# Mutating a minibinder against steroid Delta-isomerase

The target was steroid Delta-isomerase from Comamonas testosteroni: MNTPEHMTAVVQRYVAALNAGDLDGIVALFADDATVEDPVGSEPRSGTAAIREFYANSLKLPLAVELTQEVRAVANEAAFAFTVSFEYQGRKTVVAPIDHFRFNGAGKVVSMRALFGEKNIHAGA

The starting design was a 78-residue minibinder: DEEDEEDVEGIVDVEIESEDVGPVIAYNFTFTDEDGDTYTIYVPVPNYGGPDDEEALRRKALRKAARRVRRILRRLRR

This is the structural model for those sequences.
């Protein structure tokens, strides 16, 4: 069983790796058969190669990532609210999702689902 | 009611630039009016689809941008 401390640490490592652009660090958190559905409603990426490709693409622009509330970690699941900021052609964008991780018995993420829609995307000045 | 998705009264050209940043697609639409003045509308949207849905997302974003430009042009006429 995954401890709340372990699951919270994995969320914190995920956030740190995104901030650092550490693709290998991100991929290492996932099980080999994991899925990433980001945003929820999109076609899930399945397996290490697809997940690596997804995050490599996401990291094309430098990201600033910040947890906005304490991580909720219970049983084999964690959910966390956070912001992701990036700049495209001089335009700042902030996305405020809630992500969900489900963990396997080895403490790896087997499912990631990112909940956000249009109202959670903010284009700044 | 709008019959054409790109048909904004007083606009003669629309240039589209975009970046797929994984969970989000960032669109910049640059509208050019009859006098050569430009209006750039930034529309970031959730990336819900694979390749087959990308055109639908772009059209929805363009309609949103067009509505914003119509409001701008109406205010300038006053």
């Amino acid at each position: 069983m995954n401890t709340p401390e372990h699951m919270t640490a994995v969320v914190q490592r995920y956030v740190a790796a995104l901030n650092a652009g550490d693709l290998d660090g991100i991929v290492a958190l996932f099980a080999d058969d994991a899925t990433v559905e980001d945003p929820v409603g999109s076609e899930p990426r399945s397996g290490t190669a697809a997940i690596r490709e997804f995050y490599a693409n996401s990291l094309k622009l430098p990201l600033a990532v910040e947890l906005t509330q304490e991580v909720r970690a219970v049983a084999n699941e964690a959910a966390f609210a956070f912001t992701v900021s990036f700049e495209y052609q001089g335009r700042k964008t902030v996305v405020a999702p809630i992500d969900h991780f489900r963990f396997n018995g080895a403490g790896k993420v087997v499912s990631m689902r990112a909940l956000f829609g249009e109202k959670n995307i903010h284009a700044g000045a | 009611d709008e019959e054409d998705e790109e048909d904004v009264e007083g606009i003669v050209d629309v240039e589209i630039e975009s970046e797929d940043v994984g969970p989000v697609i960032a669109y910049n639409f640059t509208f050019t009016d009859e006098d050569g003045d430009t209006y750039t509308i930034y529309v970031p949207v959730p990336n819900y689809g694979g390749p087959d849905d990308e055109e639908a997302l772009r059209r929805k974003a363009l309609r949103k941008a067009a509505r914003r430009v119509r409001r701008i042009l109406r205010r300038l006429r006053r």

The binder met the target with three strands, their loops and a helix. Strand 1 ran past target N57, K60, Y88 and Q89, and the following loop and strand 2 reached toward target F54, L61, F86 and F116. Strand 3 lay across target R91, T93 and the stretch from F116 to A123, while the helix formed a salt bridge with target E118.

All structures here were computed, and every binding outcome was inferred from them rather than measured. Each design was made from, and compared with, the best one so far, called the reference. Mutations always refer to the binder.

## The strands and the first loop

The first design combined V24I and P44A. Binder V24 had rested against target F86 and F116, and binder P44 against target T93, I121 and A123. The result was a comparable predicted binder, so the reference stood. Isoleucine additionally reached target V95 and I121, while alanine only grazed proline's former partners. A gain at one position may have offset a loss at the other.

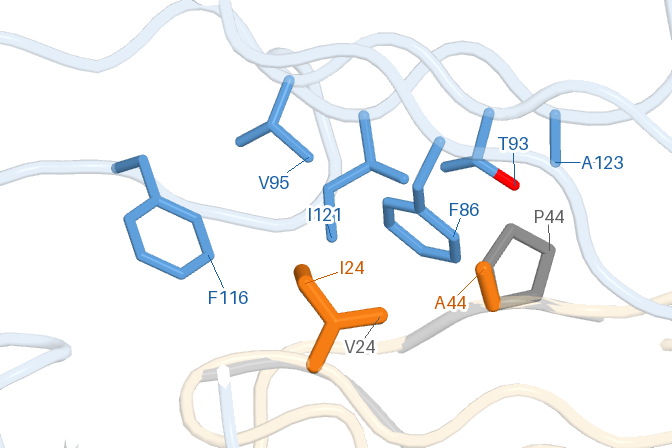
V24I and P44A near target F86, T93, F116 and I121, with old side chains gray, new ones orange and target residues blue. Dashes in these pictures mark polar contacts in a single prediction; some don't hold up in repeat predictions, and the text doesn't count them.

E17D shortened a strand 1 glutamate that had hydrogen-bonded to target Q89. This design was neither a better nor a poorer predicted binder. Aspartate scarcely reached target Y88 and Q89, suggesting that the bond had contributed little.

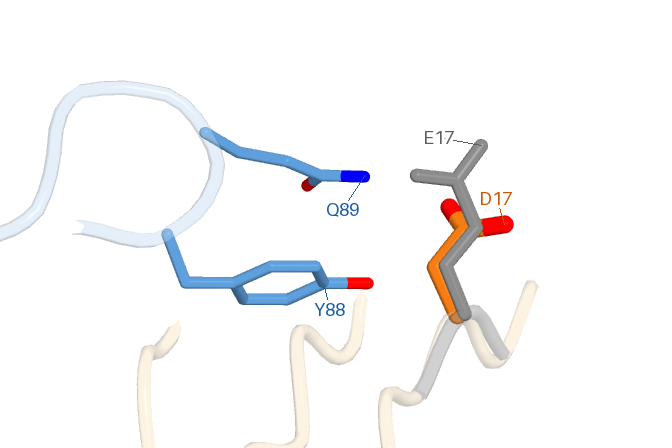
E17D beside target Y88 and Q89.

P44M replaced the strand 3 proline lying on target T93, I121 and A123. It made a poorer predicted binder and was dropped. Methionine kept target T93 and I121 but exchanged A123 for F86. Its long, flexible chain may have fitted this spot less well than the compact ring.

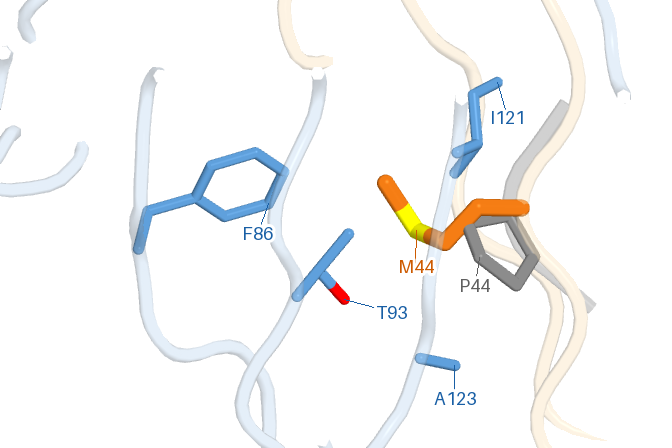
P44M among target F86, T93, I121 and A123.

Y42L removed a strand 3 tyrosine that had touched target R91 and A123 and hydrogen-bonded to T93. As a predicted binder, it was level with the reference. Leucine settled against target Y88 and R91, so nonpolar contact could apparently stand in for the ring and its hydrogen bond.

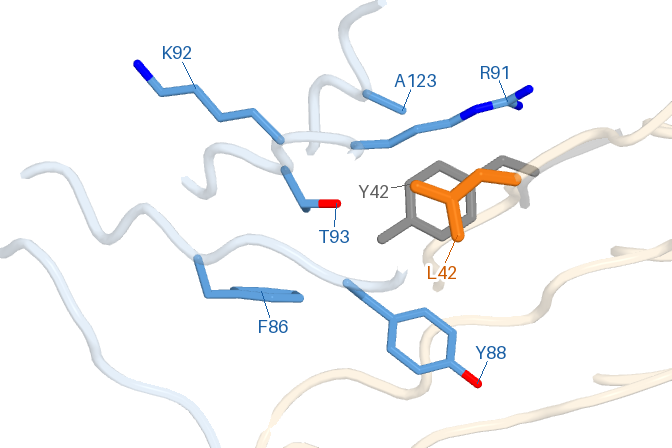
Y42L with target Y88, R91, T93 and A123.

Y42W put a larger ring in place of that tyrosine, beside target R91, T93 and A123. The design was a poorer predicted binder. Tryptophan touched target Y88 and R91 and still bonded to T93, but binder E17, D20 and A26 lost contacts with target Q89, K60 and Y88, respectively. Its bulk may have nudged the neighboring strands out of place.

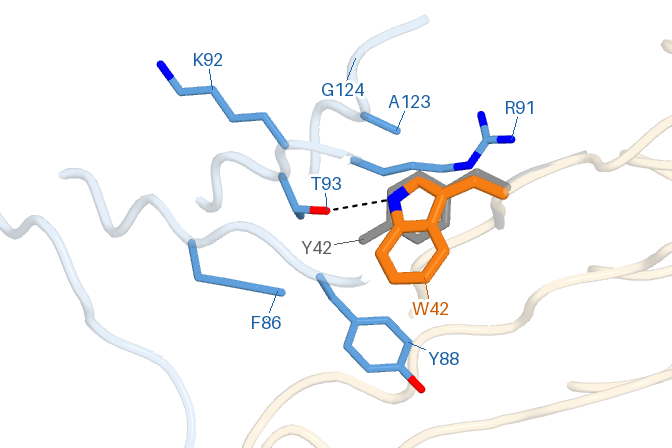
Y42W amid target Y88, R91, T93 and G124.

D20L and P23W came together. Binder D20 had hydrogen-bonded to target N57 and K60, and the loop's P23 had sat against target D38, F54 and F116. The pair gave a poorer predicted binder. Leucine kept the backbone bond to target K60 but only leaned on N57. Tryptophan left target F54 and extended to S58, L63, V84 and V95, while binder V21, V24 and Y48 lost contacts. The large ring may have displaced the loop, although the lost bonds to target N57 could also have been responsible.

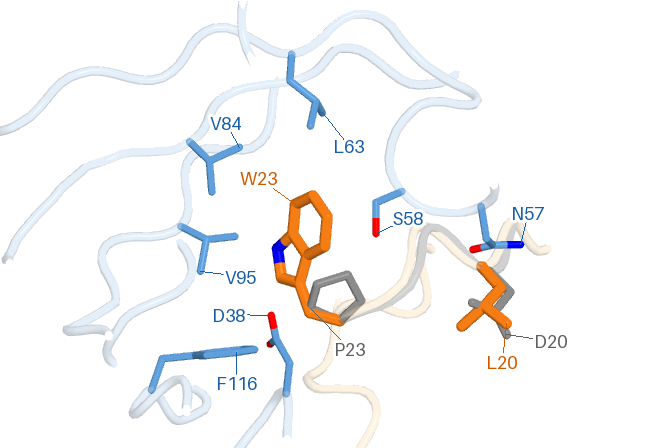
D20L and P23W near target D38, N57, V95 and F116.

P44V placed valine where proline had met target T93, I121 and A123. This was a better predicted binder, and it became the reference. Valine touched the same residues, and binder V21 gained a backbone hydrogen bond to target S58. A plausible reason is that valine, branched at its beta carbon, suits a strand better than proline and fills the space without methionine's length.

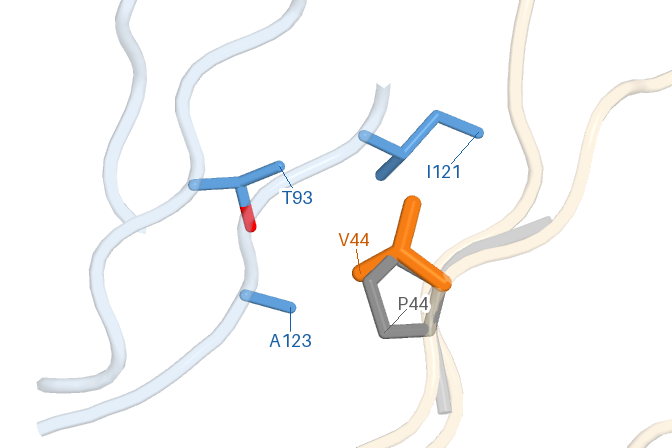
P44V against target T93, I121 and A123.

With V44 in place, E17L swapped the glutamate bonded to target Q89 for a nonpolar residue. An equivalent predicted binder resulted. Leucine merely brushed target Y88 and Q89, and binder N28 also lost its hydrogen bond to target Q89 while staying in contact. Bonds to that glutamine again seemed dispensable.

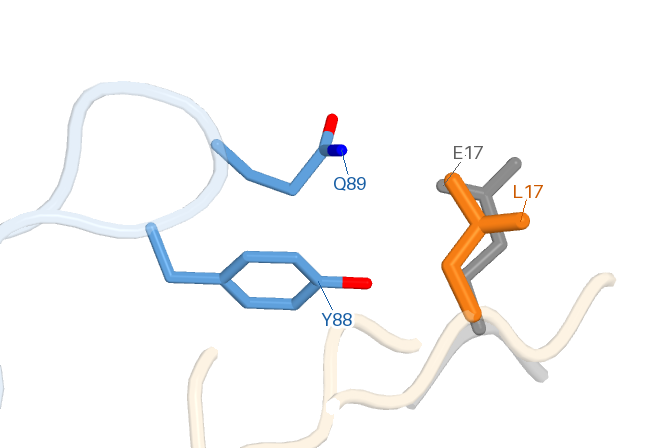
E17L next to target Y88 and Q89.

Y42F took the hydroxyl off the tyrosine that had bonded to target T93 and touched R91 and A123. The design matched the reference as a predicted binder. Phenylalanine lay against target Y88, R91 and A123, supporting the idea that packing mattered more here than the hydrogen bond.

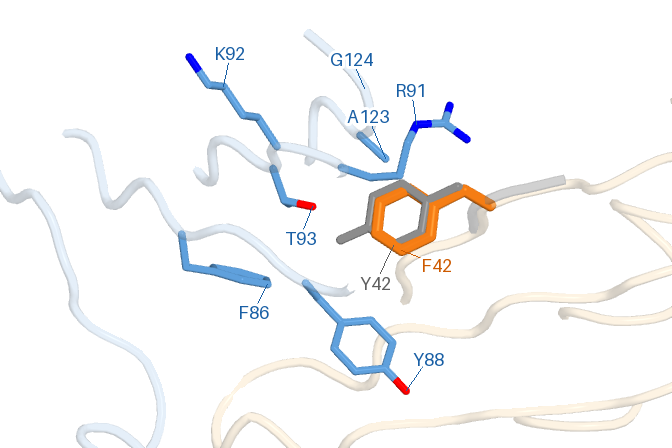
Y42F with target Y88, R91, T93 and A123.

The next design paired P23A with V45L. Binder P23 had contacted target D38, F54 and F116, whereas V45, on strand 3, had hardly reached target I121. It was a slightly better predicted binder, and both mutations were carried forward. Alanine kept target D38 and F116, leucine reached target E118, and binder D20 and V21 gave up hydrogen bonds to target N57 and S58. Leucine's extra length may have helped, since glutamate offers nonpolar carbons below its charge, but this design alone could not separate the mutations.

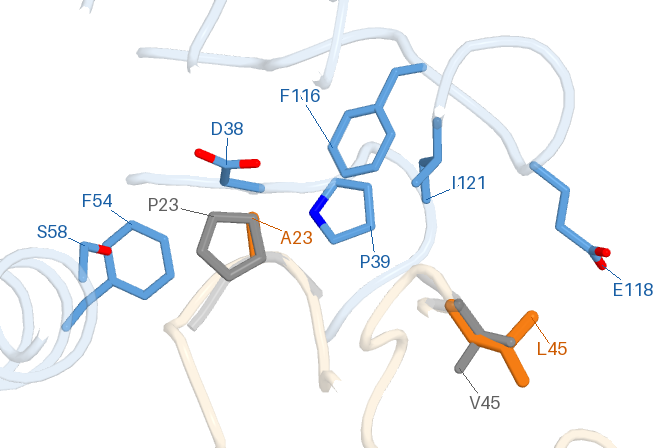
P23A and V45L near target D38, F54, F116 and E118.

Y42Q replaced a tyrosine that now touched target Y88 as well as R91 and A123, and still bonded to T93. This made a similar predicted binder. Glutamine stayed against target Y88 and R91 and hydrogen-bonded to the Y88 backbone, which probably compensated for the missing ring.

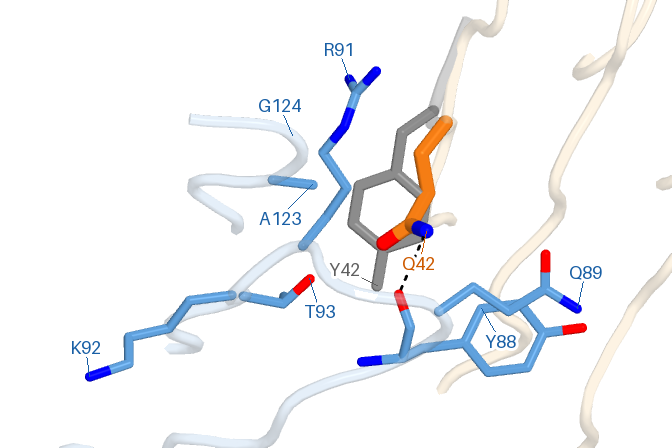
Y42Q beside target Y88, R91 and T93.

Y42N put a shorter amide where tyrosine had met target Y88, R91, T93 and A123. The outcome was a poorer predicted binder. Asparagine retained only target R91, and hydrogen bonds from binder S18 and N28 to target Y88 and Q89 disappeared. Shorter than glutamine and more polar than leucine, it seemed unable to support the interface around target Y88.

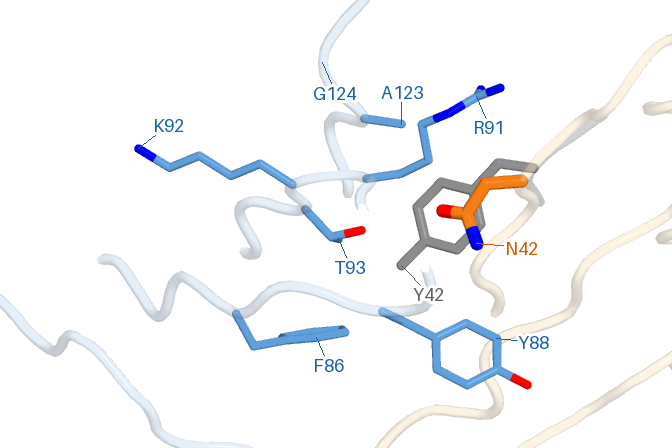
Y42N among target Y88, R91, T93 and A123.

A23P restored proline where alanine had touched target D38 and F116, leaving binder L45 in place. It was about as good a predicted binder as the reference, which kept its alanine. Proline regained target F54 to no evident benefit. This reversal suggested that the earlier slight gain owed more to V45L than to P23A.

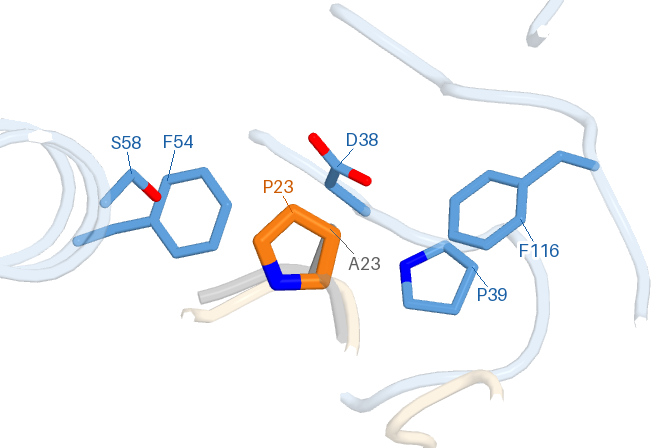
A23P near target D38, F54 and F116.

## Polar and charged neighbors of the strands

E17D was tried on the current reference, where the glutamate still bonded to target Q89. The two were comparable predicted binders. Aspartate made only glancing contact with target Y88 and Q89, while binder D20 recovered hydrogen bonding to target N57. These polar contacts were probably either minor or mutually offsetting.

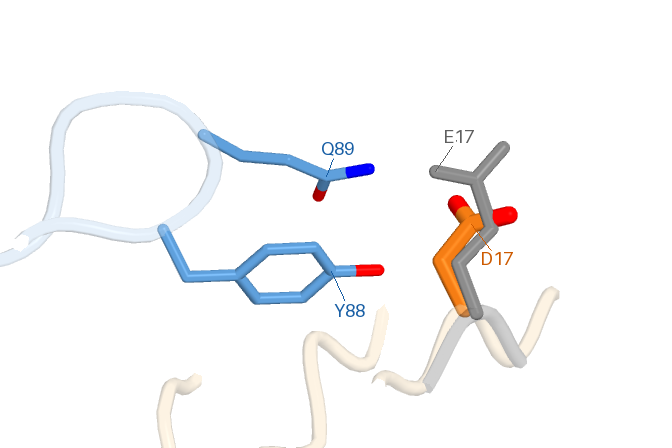
E17D alongside target Y88 and Q89.

Y48D changed a loop tyrosine that had rested on target P39 and G41. The design was no better or poorer a predicted binder. Aspartate only skimmed target P39, G41 and S42. Aromatic rings often stack favorably on proline, but this contact appeared to add little.

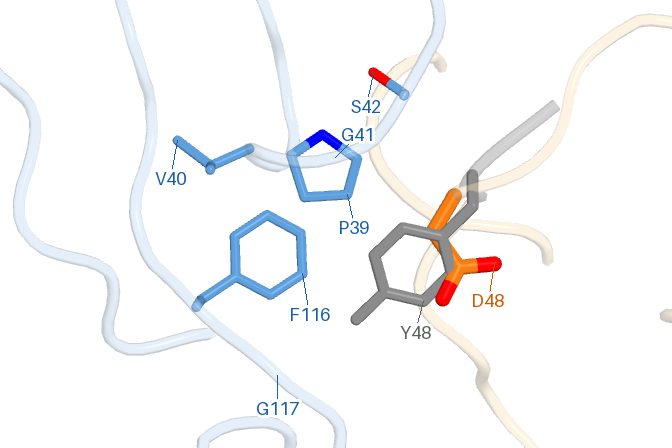
Y48D by target P39, G41 and S42.

T40R altered a strand 3 threonine that had formed a backbone hydrogen bond with target R91. It yielded an equivalent predicted binder. Arginine kept that bond, which needs no particular side chain, and its positive charge brought no apparent penalty beside the target's arginine.

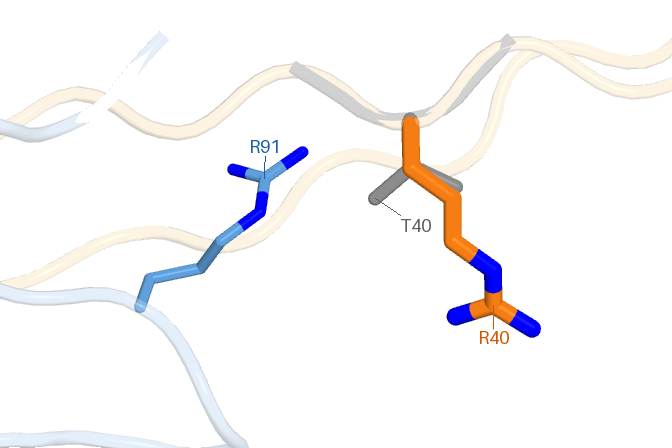
T40R next to target R91.

V21Q and T40D were made together. Binder V21 had nestled against target S58, L61 and F86, and binder T40 had bonded through its backbone to target R91. As a predicted binder, the design was on a par with the reference. Glutamine kept target L61 and F86 and added hydrogen bonds to the backbone of N57 and S58, while aspartate nearly lost touch with target R91. The effects may have cancelled, or both may have been small.

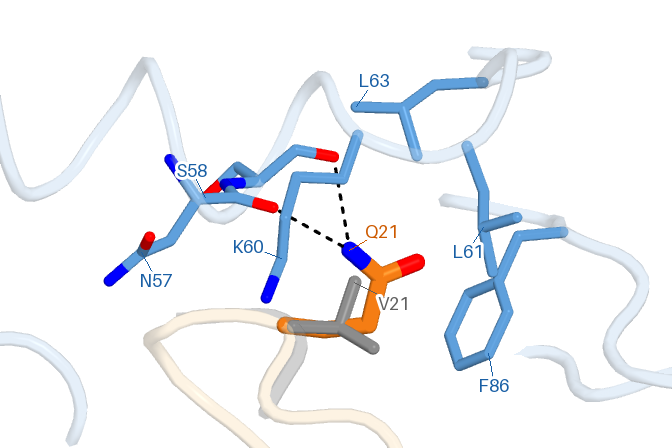
V21Q among target N57, S58, L61 and F86.

P46R replaced the strand 3 proline lying across target F116, G117, E118 and I121. It proved a similar predicted binder. Arginine touched target P39, F116 and G117 and bonded to the F116 backbone, but left E118 and I121. Binder L45 also lost target E118. New contacts seemingly balanced old ones.

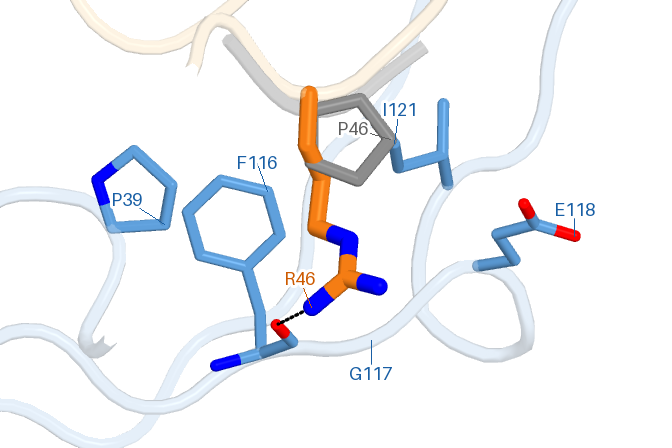
P46R with target P39, F116, E118 and I121.

E19I removed a strand 1 glutamate that had formed a salt bridge with target K60 and leaned on Y88. A slightly better predicted binder emerged and became the reference. Isoleucine fitted against target K60, L61 and Y88, although binder V21 and A26 lost contact with target S58 and Y88, respectively. Covering the leucine, the aromatic ring and the lysine's carbon chain may have been worth more than a salt bridge competing with water.

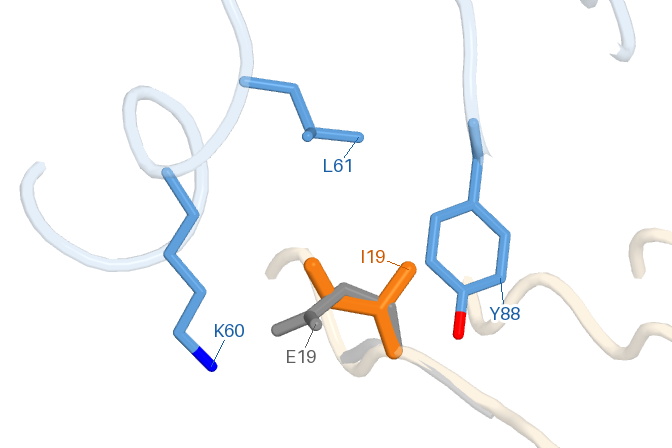
E19I against target K60, L61 and Y88.

## The whole interface

The best design overall carried E19I, P23A, P44V and V45L: DEEDEEDVEGIVDVEIESIDVGAVIAYNFTFTDEDGDTYTIYVVLPNYGGPDDEEALRRKALRKAARRVRRILRRLRR

It was a far better predicted binder than the starting design, and its interface was modelled with confidence.

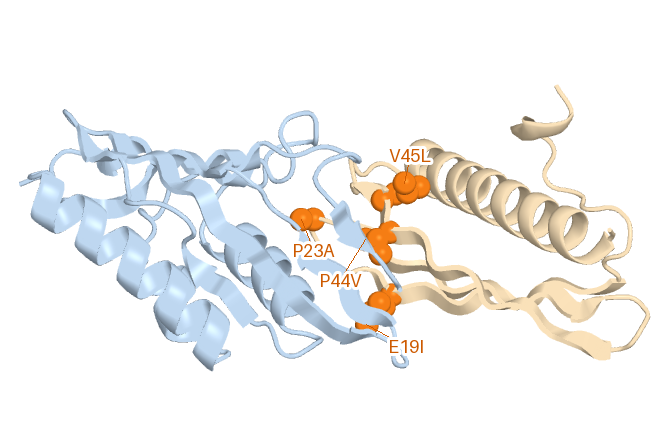
The final complex, with the target pale blue, the binder pale orange and side chains that differ from the start as orange spheres.

The predictions favored modest nonpolar side chains on the binder's strands. Valine at position 44, against target T93, I121 and A123, had the clearest support. Isoleucine at 19, beside target K60, L61 and Y88, helped slightly, as leucine at 45 probably did beside target E118. Binder position 42 accepted tyrosine, phenylalanine, leucine or glutamine, each able to reach target Y88 and R91 without excess bulk, and position 23 took alanine or proline.

The final model also rested on binder V24 against target F86 and F116, a backbone bond from binder S18 to target Y88, and salt bridges from binder K60 and K64 to target E118, though none of these was tested alone. Binder positions 17, 40, 46 and 48 tolerated the replacements tried.

The predictions disfavored methionine at binder position 44, tryptophan or asparagine at 42, and the combination of D20L with P23W. Overall, they favored side chains that fitted the available surface over added bulk or extra hydrogen bonds.